# Reshaping a nanobody against Cas2

The target was Cas2 from Pseudomonadota, a CRISPR-associated endoribonuclease. The site lay across parts of its helices and the adjoining loops, offering a mixture of charged groups, nonpolar surface and exposed backbone.

Target sequence: MPLYVISYDLRAPNKDYQPLWDEMDRLGGHKPLQSVYFLNVNTAKAATLREHLAKFIDDNDQLIVVPFDDRPAHQKANSGTNDWINSNL

Starting nanobody sequence: QVQLQESGGGLVQAGGSLRLSCAASGNTSSIEAVGWYRQAPGKERELVASIFGDGTTYYADSVKGRFTISRDNAKNTVYLQMNSLKPEDTAVYYCAASELYSPRLDKLAERDYAYWGQGTQVTVSS

All structures and binding effects described here were inferred by computation, not observed. Numbering is sequential along each chain rather than following an antibody scheme, and every mutation was in the binder.

The starting nanobody engaged mainly through CDR3, with Leu100 through Leu105 lying along the target and Arg111 and Asp112 forming salt bridges to the target's Glu23 and Arg26, respectively. From CDR1, Glu32 rested on the target's Asn42 and Thr43.

## Trial 1: phenylalanine in place of Tyr101, arginine in place of Ala109

Predicted affinity decreased with these CDR3 mutations, and the starting design remained the running best. Tyr101 had hydrogen-bonded to the target's Asn42, while Ala109 grazed its Arg26. The variant could not be placed reliably, so either the missing hydroxyl or a new positive charge near Arg26 might have been responsible.

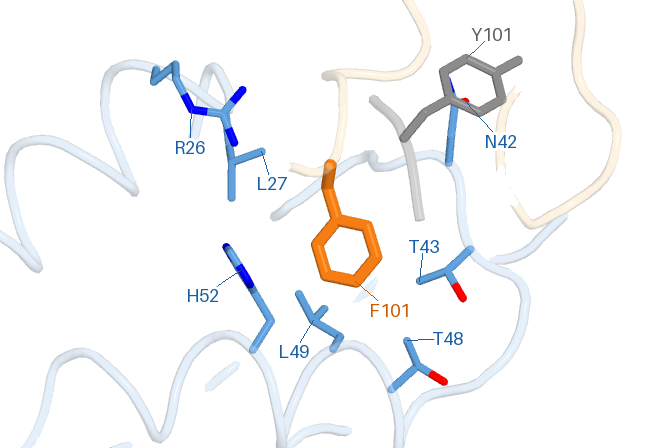
Phenylalanine in place of Tyr101 near the target's Asn42 and Thr43, with the old side chain gray, the new one orange and target residues blue. Throughout, dashed lines are the polar contacts of just the one model drawn; the text goes by what most predictions agree on, which may be fewer bonds.

## Trial 2: alanine in place of Arg104

This mutation was a predicted improvement for binding and was kept. Arg104, in CDR3, had lain against the target's Gly28 and hydrogen-bonded to Asn88, whereas alanine only brushed Arg26, Leu27 and Gly28. Contacts alone did not explain the gain; perhaps removing a positive charge near the target's Arg26 helped.

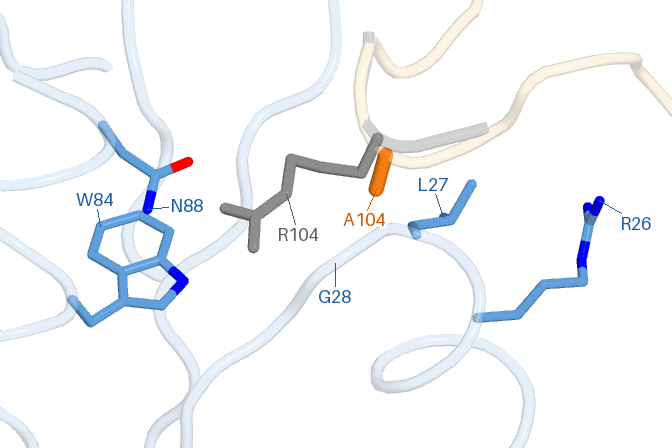
Alanine in place of Arg104, with the target's Arg26, Gly28 and Asn88.

## Trial 3: phenylalanine in place of Leu100

The complex bearing this CDR3 mutation was predicted to be tighter, and it became the running best. Leucine had covered the target's Val41 and His52. Phenylalanine retained both and reached Thr48, suggesting that a broad aromatic ring filled this patch more completely.

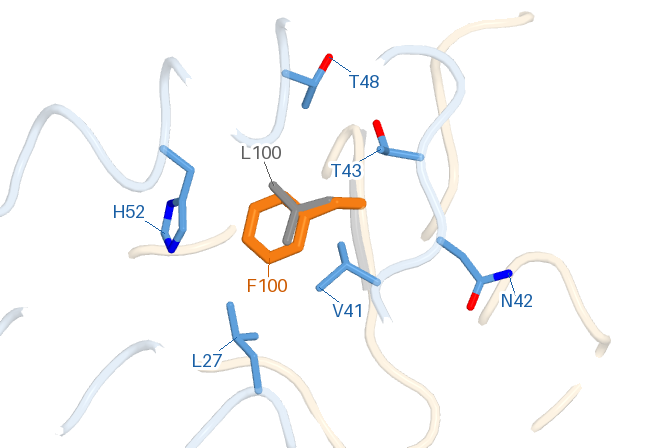
Phenylalanine in place of Leu100, with the target's Val41, Thr48 and His52.

## Trial 4: leucine in place of Ser30 and of Glu32

These CDR1 mutations left the modelled hold on the target tighter, and both were carried forward. Ser30 had lacked a steady partner, but Leu30 met the target's Lys45, while Leu32 took over the packing against Asn42 and Thr43. The binder's Glu99 gained packing and a hydrogen bond with the target's Thr48, and Tyr101 recovered a lapsed bond to Asn42. A greasier CDR1 may have helped seat CDR3, though neither leucine could be credited alone.

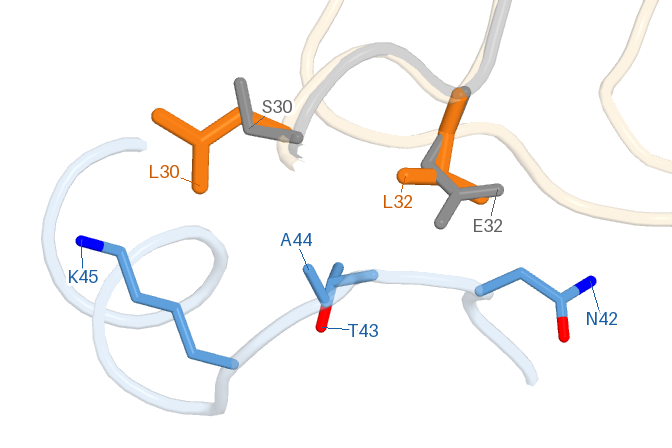
Leucines in place of Ser30 and Glu32, with the target's Asn42, Thr43 and Lys45.

## Trial 5: tyrosine in place of Ser102

Computed binding worsened sharply with this CDR3 mutation, which was dropped. Serine had nestled against the target's Leu27, hydrogen-bonding to the backbone there and at Asn40. No dependable pose emerged for tyrosine, whose ring was probably too large for such close quarters.

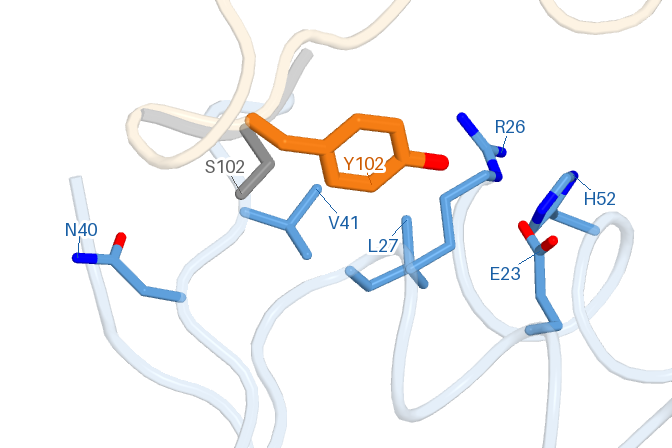
Tyrosine in place of Ser102, with the target's Leu27, Asn40 and Val41.

## Trial 6: glutamate in place of Leu32, leucine in place of Phe100

Carrying these two reversions, the binder was predicted to bind worse than the running best, so neither stayed. Glu32 kept the contacts with the target's Asn42 and Thr43 and added a hydrogen bond to the Ala44 backbone. Leu100, however, touched only His52, where phenylalanine had also covered Val41, Thr43 and Thr48. That shrunken footprint was a plausible cause, consistent with trial 3.

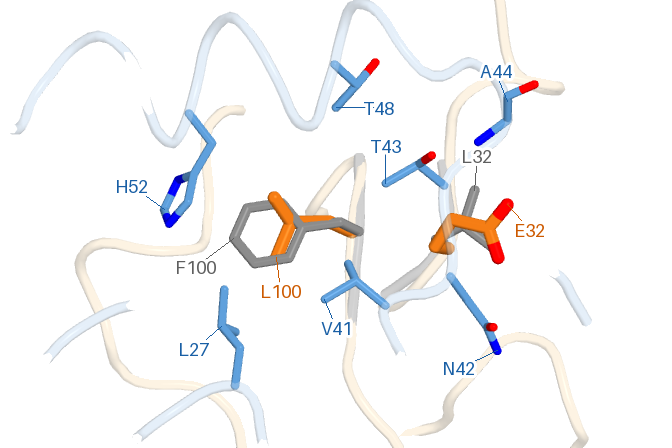
Glutamate in place of Leu32 and leucine in place of Phe100, with the target's Val41, Ala44 and His52.

## Trial 7: methionine in place of Leu30, valine in place of Pro103

Predicted affinity was roughly maintained, and the running best stood. Met30 extended the contact with the target's Lys45 to Ala44, while Val103 merely skimmed Asn40 and Asn42, where proline had packed on Asn40. The binder also lost Glu99's packing on Thr48 and the bonds from Tyr101 to Asn42 and Ser102 to Asn40. A CDR1 gain may have offset these CDR3 losses.

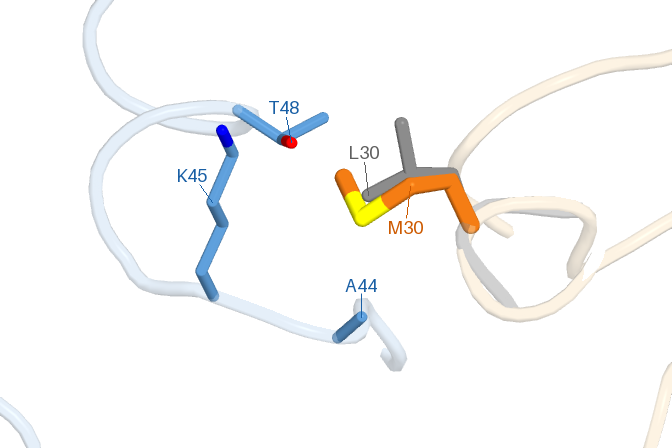
Methionine in place of Leu30, with the target's Ala44 and Lys45.

## Trial 8: leucine in place of Ser102

This mutation was a major setback for predicted binding and was discarded. Leucine packed against the target's Leu27 and Val41 but gave up serine's bonds to the Leu27 and Asn40 backbone, and the binder's Leu105 lost touch with Arg26. As with tyrosine, bulk apparently could not replace a small, well-placed hydroxyl.

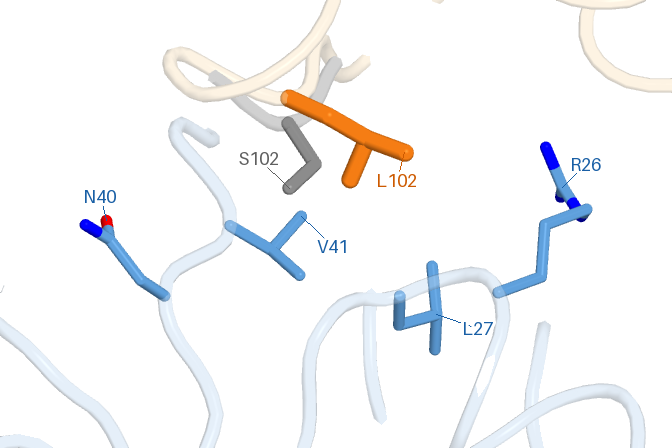
Leucine in place of Ser102, with the target's Leu27, Asn40 and Val41.

## Trial 9: leucine in place of Ala104 and of Ala109

The complex with both CDR3 leucines was predicted to be tighter, making this the running best. Where the alanines had made glancing contacts, Leu104 settled against the target's Gly28, Asn40 and Asn88, and Leu109 against Arg26. The binder's Leu105 shifted from Arg26 to Leu27, while Leu30 lost its packing on Lys45 and Ser102 its packing on Leu27. Together, the leucines probably buried more surface without adding charge.

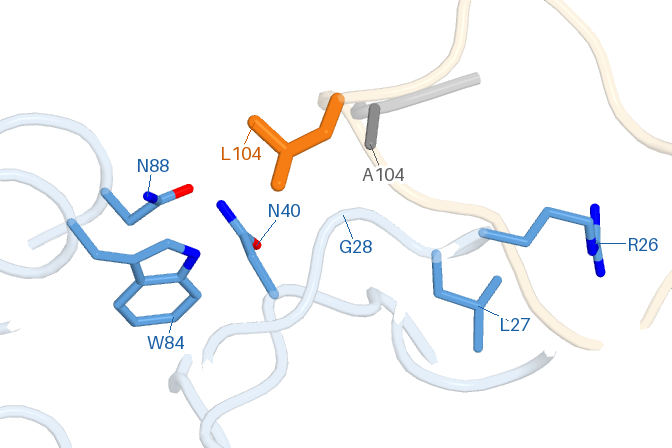
Leucine in place of Ala104, with the target's Gly28, Asn40 and Asn88.

## Trial 10: asparagine in place of Glu99, leucine in place of Phe100

These CDR3 mutations left the predicted hold far looser, and both were rejected. Glu99 had hydrogen-bonded to the target's Thr48 and made a backbone bond with Thr43, while Phe100 covered Val41, Thr48 and His52. The variant's position was uncertain, but shortening one side chain and removing the neighboring ring may have undermined both anchors.

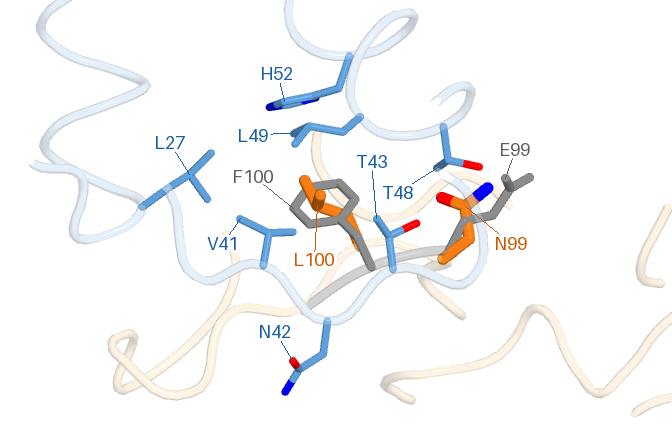
Asparagine in place of Glu99 and leucine in place of Phe100, with the target's Val41, Thr48 and His52.

## Trial 11: isoleucine in place of Phe100, aspartate in place of Leu105

Modelled binding worsened greatly, leaving the running best unchanged. The mutations removed the ring from the target's Val41 patch and put a charge where Leu105 had rested on the target's Leu27. Either could have disrupted nonpolar packing, but no trustworthy pose was available to check.

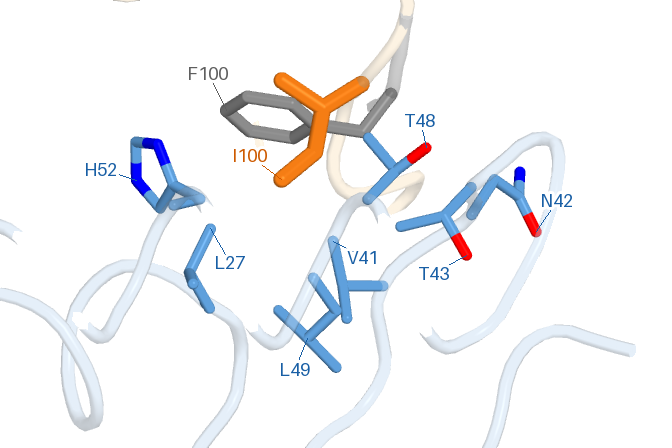
Isoleucine in place of Phe100, with the target's Val41, Thr48 and His52.

## Trial 12: isoleucine in place of Glu99

Carrying this mutation, the binder was expected to bind far worse than the running best, and glutamate was retained. Isoleucine touched the target's Thr48, but the hydrogen bonds with Thr48 and Thr43 disappeared, as did Leu104's contact with the target's Asn88. This single change suggested that packing could not substitute for glutamate's polar interactions.

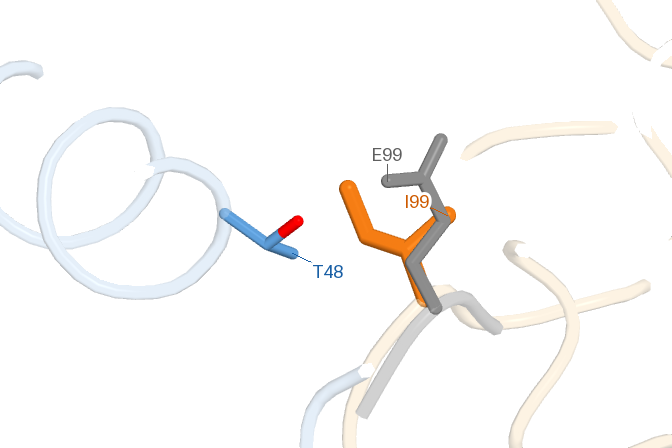
Isoleucine in place of Glu99, beside the target's Thr48.

## Trial 13: tyrosine in place of Glu99, histidine in place of Phe100

Predicted affinity decreased steeply, and the pair was set aside. With no reliable placement, the cause remained open. Tyrosine may have been unable to reproduce glutamate's bond to the target's Thr48, and histidine's smaller, more polar ring may have suited Val41 poorly.

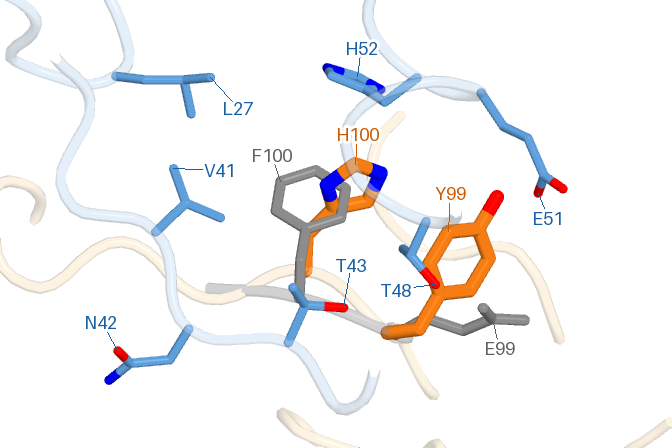
Tyrosine in place of Glu99 and histidine in place of Phe100, overlaid on the earlier design's pose near the target's Val41, Thr48 and His52.

## Trial 14: histidine in place of Pro103, aspartate in place of Leu109

These mutations were a large setback for computed binding and were not kept. Asp109 preserved the packing on the target's Arg26 and added a salt bridge, but His103 abandoned proline's contact with Asn40 and only grazed Asn42. Despite new packing by the binder's Leu30, Phe100 and Leu105, bonds from Tyr101 to Asn42 and Ser102 to Leu27 vanished, and Leu104 left Asn40. Losing proline's rigidity may have unsettled the loop, though aspartate could have contributed.

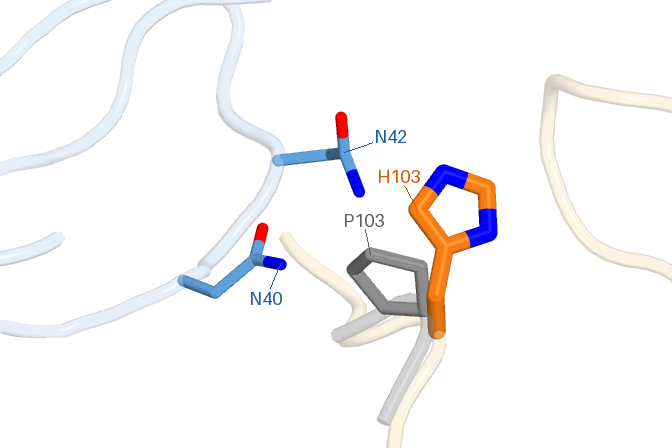
Histidine in place of Pro103, with the target's Asn40 and Asn42.

## Trial 15: threonine in place of Phe100, alanine in place of Ser102

The modelled complex was much looser than with the running best, which stayed. Threonine lacked the ring that had spanned the target's Val41, Thr48 and His52, and alanine lacked a hydroxyl for the Leu27 and Asn40 backbone. The variant had no well-defined pose, and the two effects could not be separated.

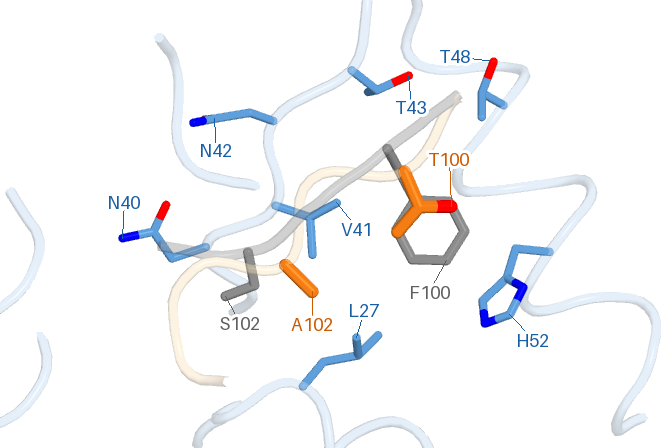
Threonine in place of Phe100 and alanine in place of Ser102, overlaid on the earlier design's pose near the target's Leu27, Asn40 and His52.

## Trial 16: arginine in place of Leu109

This mutation left the predicted hold looser, so leucine stayed. Arginine still packed on the target's Arg26 but brought a like charge close to it, and repulsion was a reasonable explanation. The binder's Leu104 also lost the target's Asn88, and Leu105 slid from Leu27 to Arg26.

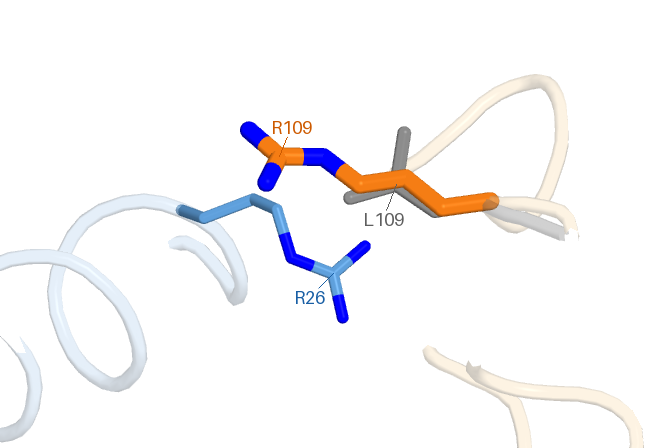
Arginine in place of Leu109, beside the target's Arg26.

## The final design

The overall best came from trial 9, with a confidently modelled interface and far better predicted binding than the start. It carried leucine in place of Ser30, Glu32, Arg104 and Ala109, and phenylalanine in place of Leu100.

Final sequence: QVQLQESGGGLVQAGGSLRLSCAASGNTSLILAVGWYRQAPGKERELVASIFGDGTTYYADSVKGRFTISRDNAKNTVYLQMNSLKPEDTAVYYCAASEFYSPLLDKLLERDYAYWGQGTQVTVSS

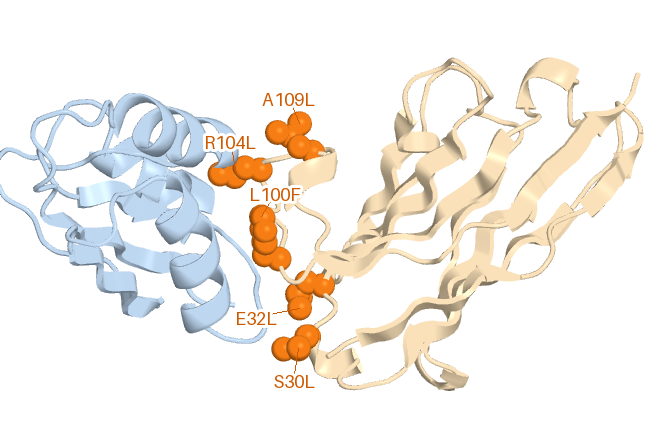
The final complex, with the target pale blue, the binder pale orange and side chains differing from the start as orange spheres.

## What this target wants from a binder

The predictions favored an interface carried by CDR3, with precise polar contacts set among nonpolar ones. At its center, they preferred the binder's Glu99 bonding to the target's Thr48, Phe100 spread over Val41, Thr48 and His52, and a small Ser102 bonding to the Leu27 and Asn40 backbone. Tyr101 at the target's Asn42 and Pro103 at Asn40 looked worth keeping, though neither was changed alone.

Around that center, the favored design placed leucines at binder positions 104, 105 and 109, along the target's Arg26 to Gly28, and at 32, against Thr43. Leu30 ended without a steady contact, and the salt bridges from Arg111 and Asp112 persisted but were never tested.

The predictions argued against bulk at binder position 102, trading the hydrogen bonds at 99 for packing, giving up phenylalanine at 100, and placing arginine at 104 or 109, near the target's Arg26.